Single substitutions in a nanobody designed against a Lactobacillus DUF1659 protein

The target is a DUF1659 domain-containing protein from Lactobacillus.

Target sequence: MAFEKLSQSVQFNYVNEGKYGKNGKTREYKNVKFDAGADQLLTVGGALSNLMGDELGKATLITKHAIKKD

Starting nanobody, numbered sequentially rather than by an antibody scheme: DVQLVESGGGSVQAGGSLRLSCAASGRTSSINIMAWFRQAPGKEREFVVAILLSSGKASYADSVKGRFTISVDNAKDTVYLQMNSLKPEDTAVYYCAAFVIDKSENGLYLYWGLGTQVTVSS

Backbone model:
Amino acid sequence: MAFEKLSQSVQFNYVNEGKYGKNGKTREYKNVKFDAGADQLLTVGGALSNLMGDELGKATLITKHAIKKD
Amino acid sequence: DVQLVESGGGSVQAGGSLRLSCAASGRTSSINIMAWFRQAPGKEREFVVAILLSSGKASYADSVKGRFTISVDNAKDTVYLQMNSLKPEDTAVYYCAAFVIDKSENGLYLYWGLGTQVTVSS
């Protein structure tokens, strides 16, 4: 049994208690390239933080796989 | 649904200038943010600048502030990067990116161009 990577996205959680409450706001970026590094993704999240004015809290990488019989 | 094509790359001497263009096609009215990233050989892709199309607000990496300027055409489907006072350290493949915000979800789609080479000789 083998996994075949189908798609990848990243979720950034942004912190602004007055605006979003204690749970923050999660934004998801689809179409993340399979070779994207963690530093590259955090850099994108940080750039968006600076542009939009919301502090970046945490980031989560989501990868979807097909399970192949052989 | 968004295609990005960069142009304007080339070779220049240190202290010189180049202007990069990124033409967006497809669902361009959905684009909220356009950005430039760059990748030097053996390094990870790094942020250069982003612009919020609705307001024109831009954010620059510290390494390029005062030297690089992002601008957008009147149709808001082409962005430009004016690069002045170029240094050998600016040598990289420059990538255009577009961010599309899904207002009904917590989603933001990220699209990349194929890149254009910029080489700065000392």
């Amino acid at each position: 049994m083998a996994f075949e990577k189908l798609s990848q996205s990243v979720q950034f959680n942004y912190v602004n208690e007055g605006k979003y409450g204690k749970n923050g706001k999660t934004r998801e970026y689809k179409n993340v390239k399979f070779d994207a590094g963690a530093d590259q993704l955090l850099t994108v999240g940080g750039a968006l933080s600076n542009l939009m004015g919301d502090e970046l809290g945490k980031a989560t990488l989501i990868t979807k796989h097909a399970i192949k019989k052989d | 649904d968004v295609q990005l094509v960069e142009s304007g790359g080339g070779s220049v001497q240190a202290g010189g200038s180049l202007r990069l263009s990124c033409a967006a096609s497809g669902r361009t009215s959905s684009i909220n943010i356009m950005a430039w990233f760059r990748q030097a050989p053996g390094k990870e892709r790094e942020f250069v600048v982003a612009i919020l199309l609705s307001s024109g607000k831009a954010s620059y990496a510290d390494s390029v502030k005062g030297r690089f300027t992002i601008s957008v055409d009147n149709a808001k489907d082409t962005v430009y990067l004016q690069m002045n006072s170029l240094k050998p350290e600016d040598t990289a493949v420059y990538y255009c990116a577009a961010f599309v915000i899904d207002k009904s979800e917590n989603g933001l789609y990220l699209y990349w161009g194929l890149g254009t080479q910029v080489t700065v000789s000392s």

All structures and binding outcomes here are predictions, with no experimental measurement behind them.

Round 1. The predicted affinity of the I51->L variant, altered in CDR2, comes out behind that of the starting design. The binder's isoleucine only grazes target L51, and the variant cannot be placed reliably on the target. So marginal a contact does not explain the loss, though the β-branched side chain may help shape CDR2.

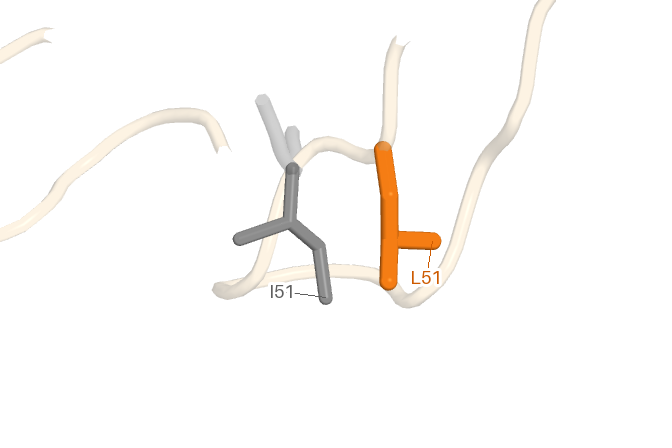
Binder I51->L, with the old side chain gray and the new one orange; target residues, blue in close-ups, are too distant to appear here. Throughout, dashed lines are the polar contacts of just the one model drawn; some don't hold up in repeat predictions, and the text doesn't count them.

Round 2. The CDR2 substitution A58->L is predicted to be neutral for binding. The alanine lies at the fringe of the interface, brushing target L51, and the leucine variant gives no dependable pose to interpret. The starting design remains the running best.

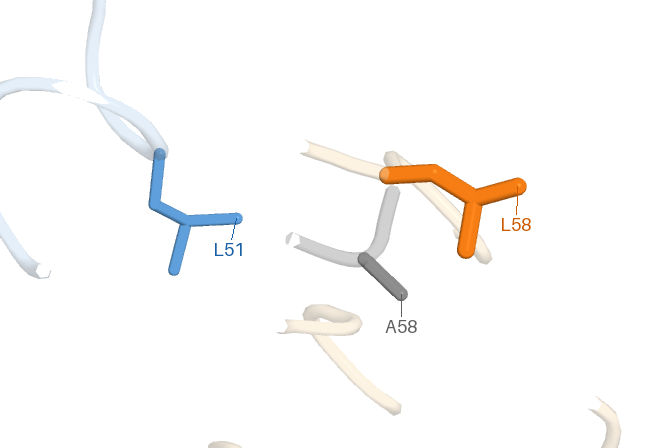
Binder A58->L beside target L51.

Round 3. The K57->R variant, also in CDR2, is expected to bind about as strongly as the running best. The lysine rests against target L51 and hydrogen bonds to its backbone. Arginine, likewise long and positive, could plausibly do the same, but its placement is uncertain and the lysine stays.

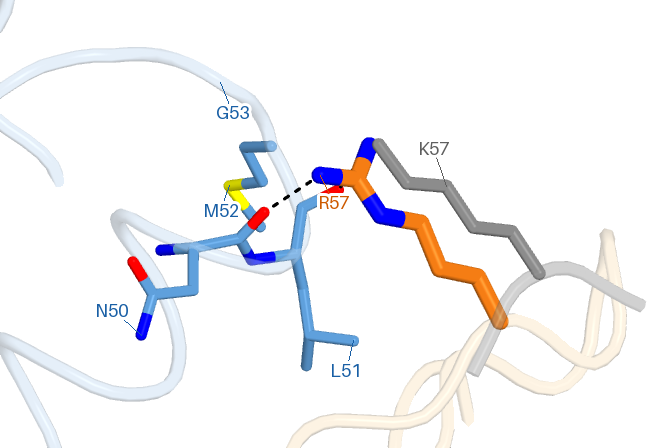
Binder K57->R with target N50, L51, M52 and G53.

Round 4. Set against the running best, L110->W in CDR3 comes out even in computed affinity. The leucine pairs its backbone with that of target K30, whereas tryptophan lies against target V32, A36, Q40 and L41 in a shifted pose. Binder I101, E105 and L108 gain contacts with target Y29, N31 and V44, respectively. One arrangement seems to be traded for another of similar worth, and the substitution is not kept.

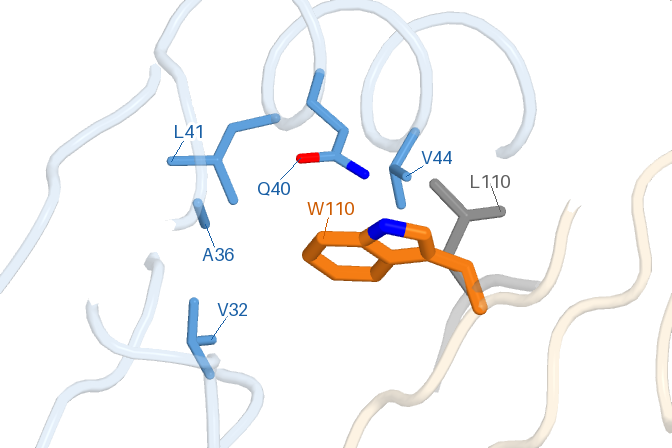
Binder L110->W with target V32, A36, Q40, L41 and V44, the old binder superposed on the new pose.

Round 5. The modelled effect of G107->D in CDR3 is favorable for binding, and the variant becomes the running best. Glycine scarcely reaches target E28, and aspartate puts a like charge near it, which cannot itself explain a gain. Elsewhere, binder E44 gains a hydrogen bond to the backbone of target G37, while binder R45 and F47 meet target K33 and V44, respectively. Replacing a flexible glycine may help the whole binder settle.

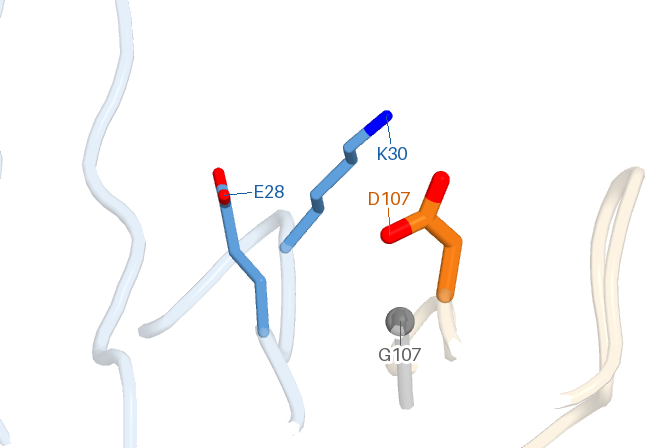
Binder G107->D with target E28 and K30.

Round 6. The K57->G variant is predicted to bind about as strongly as the running best. The lysine's packing against target N50 and L51 and its hydrogen bond to the N50 backbone give way to a faint touch on L51, and binder S59 also loses its bond to N50. A new salt bridge between binder D107 and target K30 may compensate. K57 is retained.

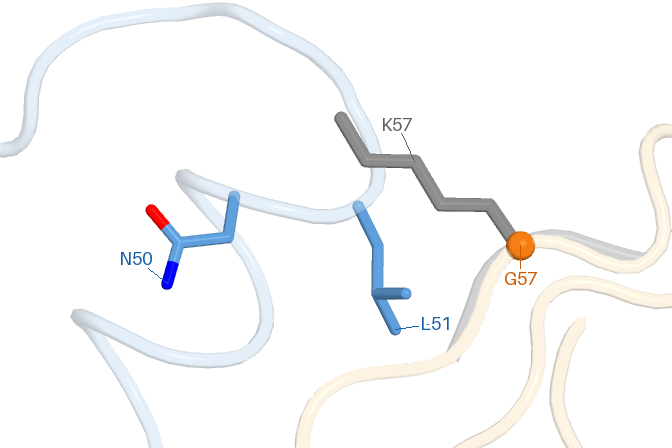
Binder K57->G with target N50 and L51.

Round 7. With L108->M in CDR3, modelled affinity comes out level with the running best. The leucine forms backbone hydrogen bonds with E28 and K30 of the target strand and leans on Y29 between them. Methionine only skims Y29, and binder Y109 loses its packing with target N31. These losses leave the even outcome unexplained, and the leucine stays.

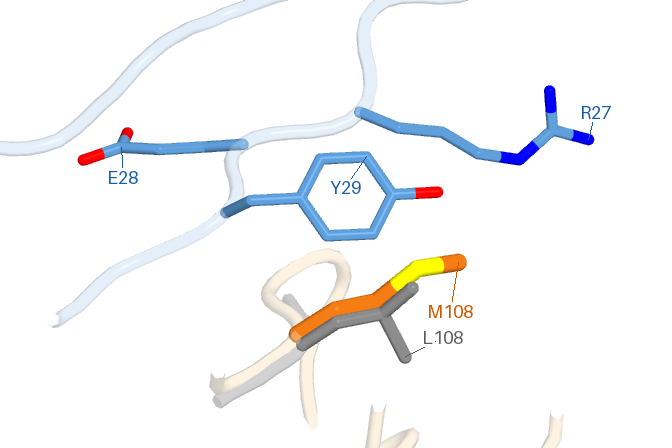
Binder L108->M with target R27, E28 and Y29.

Round 8. The CDR3 substitution N106->K is computed to be unfavorable for binding. Asparagine hydrogen bonds to target K25, while the new lysine finds no lasting partner. A likely reading is that lysine cannot accept that hydrogen bond and is repelled by the like charge.

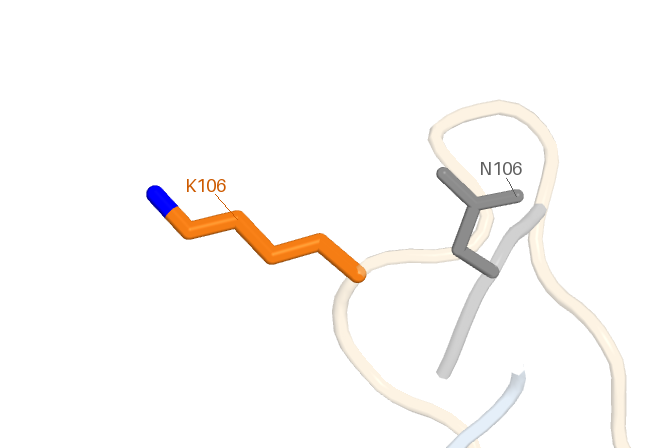
Binder N106->K, the old binder superposed on the new pose, with no target residue near enough to draw.

Round 9. The L110->V variant is expected to bind more strongly, and valine is carried forward alongside D107. It preserves the backbone hydrogen bonds to target K30 and N31 while giving up the leucine's packing against target Y29 and F34. The contacts alone do not explain the gain. Valine favors extended backbones more than leucine or tryptophan does, so it may steady the pairing with the target strand.

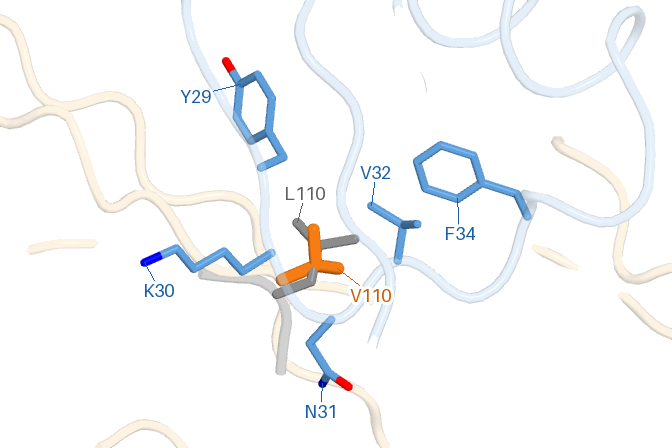
Binder L110->V with target Y29, K30, N31, V32 and F34.

Round 10. When K57->G is made on the new running best, its predicted affinity comes out far behind. Glycine removes the side chain that bonds to the backbone of target N50 and covers target L51, and no reliable pose emerges. Since the same substitution is neutral in round 6, its cost appears to depend on the rest of the binder, which now carries V110.

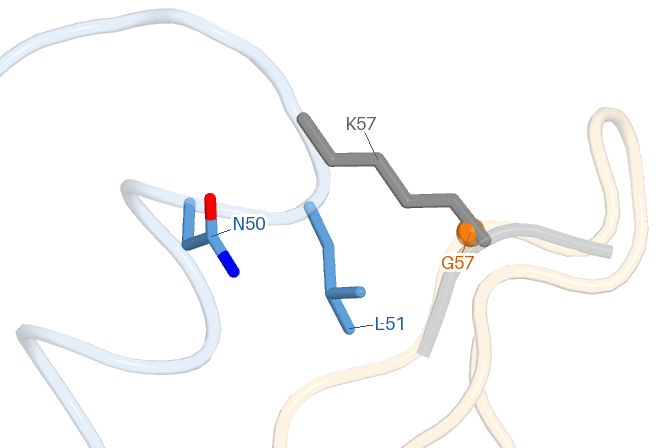
Binder K57->G with target N50 and L51, the variant superposed on the earlier design's pose.

Round 11. The predicted effect of V100->A in CDR3 is strongly unfavorable for binding. Neither residue holds a steady contact with the target, yet binder F37 and W112 lose their packing with target F34, and binder E44 parts from target A36. The effect is presumably indirect, with alanine too small to support the conformation of CDR3.

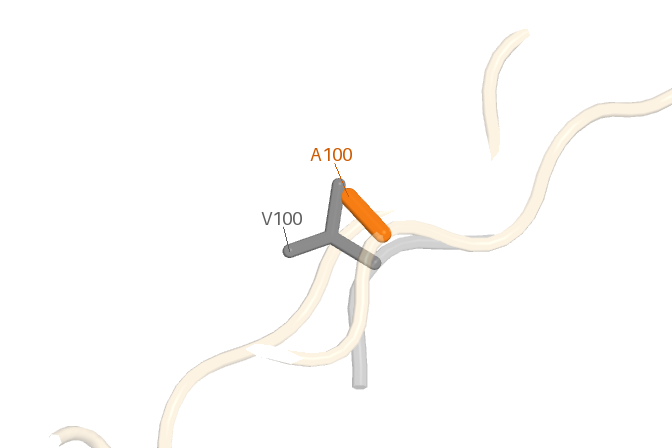
Binder V100->A, with no target residue near enough to draw.

Round 12. The K57->Y variant is expected to bind far less strongly than the running best. Its position on the target is unresolved, so the cause is uncertain. A rigid, uncharged ring may be unable to imitate the flexible lysine, which lies along target L51 while reaching the backbone of target N50.

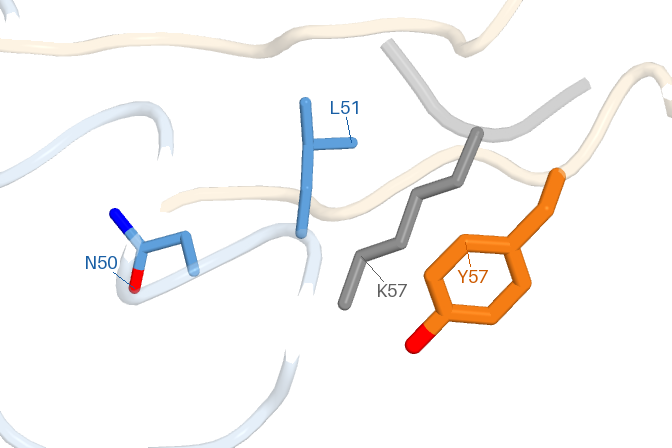
Binder K57->Y with target N50 and L51.

Round 13. The computed affinity of the D107->R variant falls far behind the running best. The aspartate by now forms a salt bridge with target K30. Arginine bridges to target E28 instead, but also lies against the positive K30. Although binder L108 gains target L48, framework residues F37, E44 and F47 lose contacts with target F34, A36 and Q40, respectively. Pairing with K30 thus seems more compatible with the rest of the interface.

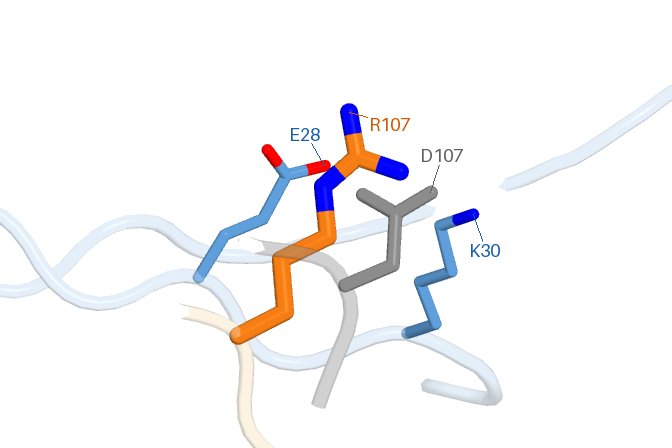
Binder D107->R with target E28 and K30, the old binder superposed on the new pose.

Round 14. The CDR3 substitution F99->Y is modelled as strongly unfavorable for binding. Phenylalanine sits against target Y29, whereas the tyrosine variant has no trustworthy pose. The only addition is a hydroxyl, which suggests a site with neither room nor a partner for a polar group.

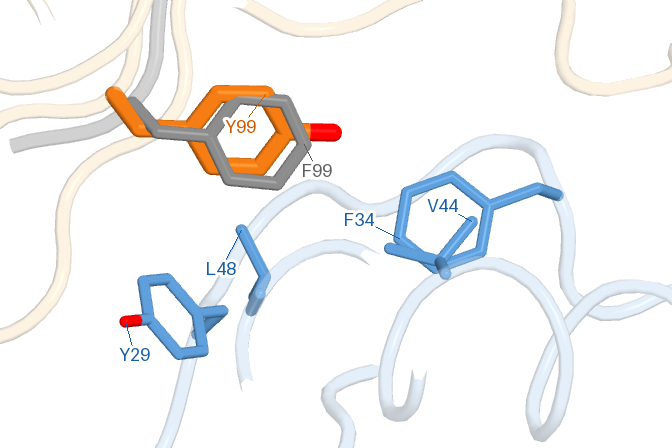
Binder F99->Y with target Y29, F34, V44 and L48, the variant superposed on the earlier design's pose.

Round 15. The S59->L variant, in CDR2, is predicted to bind much less strongly. Serine fits against A47 and L51, one turn apart on the target helix, and with leucine the complex cannot be modelled with confidence. Although both neighbors are nonpolar, the space is probably too tight for the larger side chain.

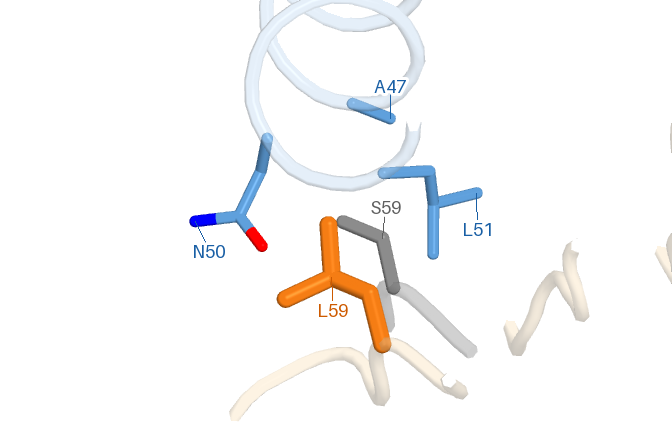
Binder S59->L with target A47, N50 and L51.

Round 16. In predicted affinity, V100->P comes out ahead and joins D107 and V110 in the running best. Valine has no stable target contact, but proline packs against target Y29, while binder L108 exchanges its backbone hydrogen bond with target E28 for a packing contact. The ring may both add nonpolar contact and fix the loop in a useful shape, consistent with the poor showing of alanine.

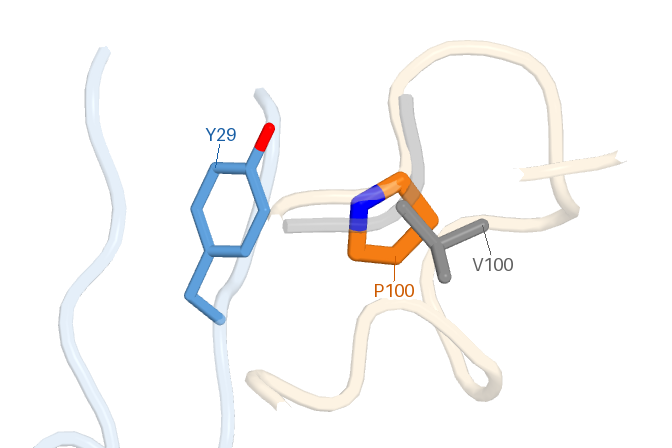
Binder V100->P beside target Y29.

Round 17. The computed effect of Y109->Q in CDR3 is neutral for binding. Tyrosine touches and hydrogen bonds to target N31, whereas glutamine rests on target K30, and binder R45 comes near the like charge of target K33. The tyrosine's contacts appear replaceable, but without a gain the substitution is not kept.

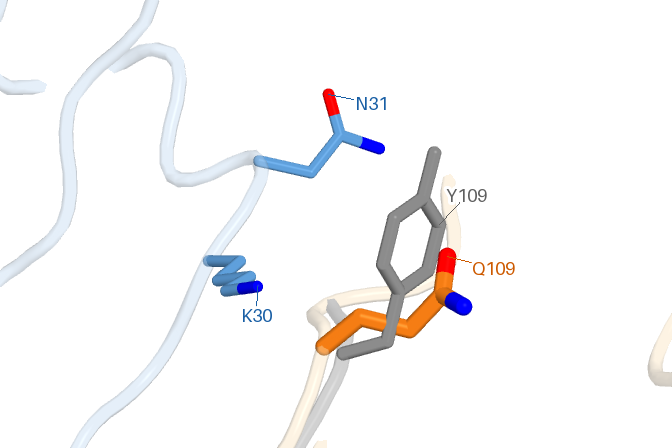
Binder Y109->Q with target K30 and N31.

Round 18. The L108->I variant is expected to bind about as strongly as the running best. Isoleucine keeps the contacts with target R27, Y29 and K30 and replaces packing on target E28 with a backbone hydrogen bond. Binder N106 gains bonds to target K25 and E28, but binder D107 nears the negative E28 and binder F99 loses target F34 and V44. These changes seem to cancel, and the leucine stays.

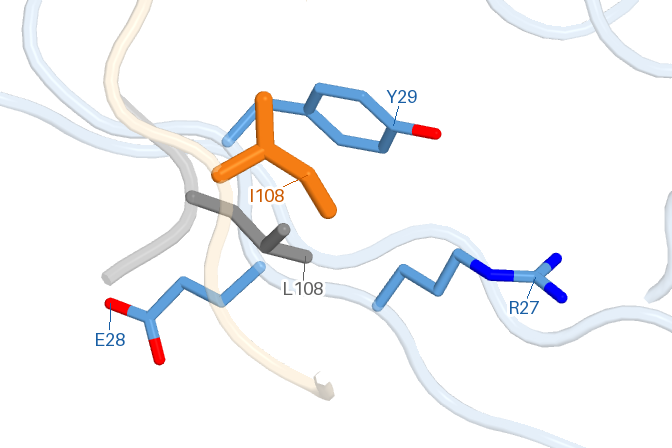
Binder L108->I with target R27, E28 and Y29.

Round 19. Set against the running best, the modelled affinity of P100->H comes out far behind. Proline lies against target Y29, while the histidine variant yields no credible pose. Histidine is larger and more polar and lacks the backbone restraint, any of which could account for the loss.

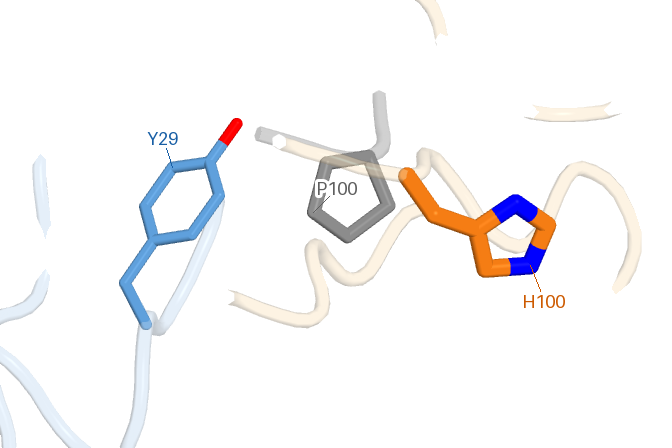
Binder P100->H with target Y29, the variant superposed on the earlier design's pose.

The best design overall is that of round 16, combining V100->P, G107->D and L110->V. It is predicted to bind far better than the starting nanobody, through a confidently modelled interface.

Final sequence: DVQLVESGGGSVQAGGSLRLSCAASGRTSSINIMAWFRQAPGKEREFVVAILLSSGKASYADSVKGRFTISVDNAKDTVYLQMNSLKPEDTAVYYCAAFPIDKSENDLYVYWGLGTQVTVSS

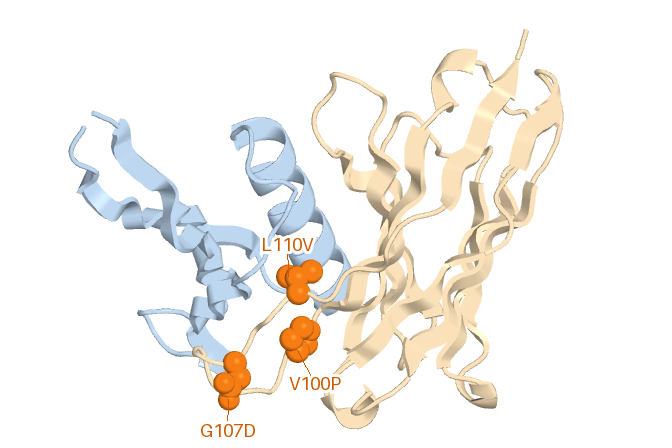
The final complex, with the target pale blue, the binder pale orange and the side chains that differ from the start shown as orange spheres.

The predictions favor a binder that pairs with the target's strand while covering its helix and the loop between them. Binder L108 and V110 make backbone hydrogen bonds with target K30, and both join F99 and P100 around target Y29. Framework residues F37, F47 and W112 supply aromatic surface for target K33, F34, T43, V44 and A47, although no round tests them. Binder I33, L52, K57 and S59 gather around target L51, with the last two also hydrogen bonding to target N50.

Among the binder side chains tried, the predictions favor phenylalanine at 99, proline at 100, asparagine at 106, an acid at 107 near target K30, and compact, β-branched valine at 110. In CDR2 they favor isoleucine at 51, a long, flexible, positive residue at 57 and a small one at 59. Positions 58, 108 and 109 tolerate the alternatives tried. The changes to avoid are positive charge at 106 or 107, a hydroxyl at 99, alanine or histidine at 100, leucine at 51 or 59 and, once D107 and V110 are both present, glycine or tyrosine at 57.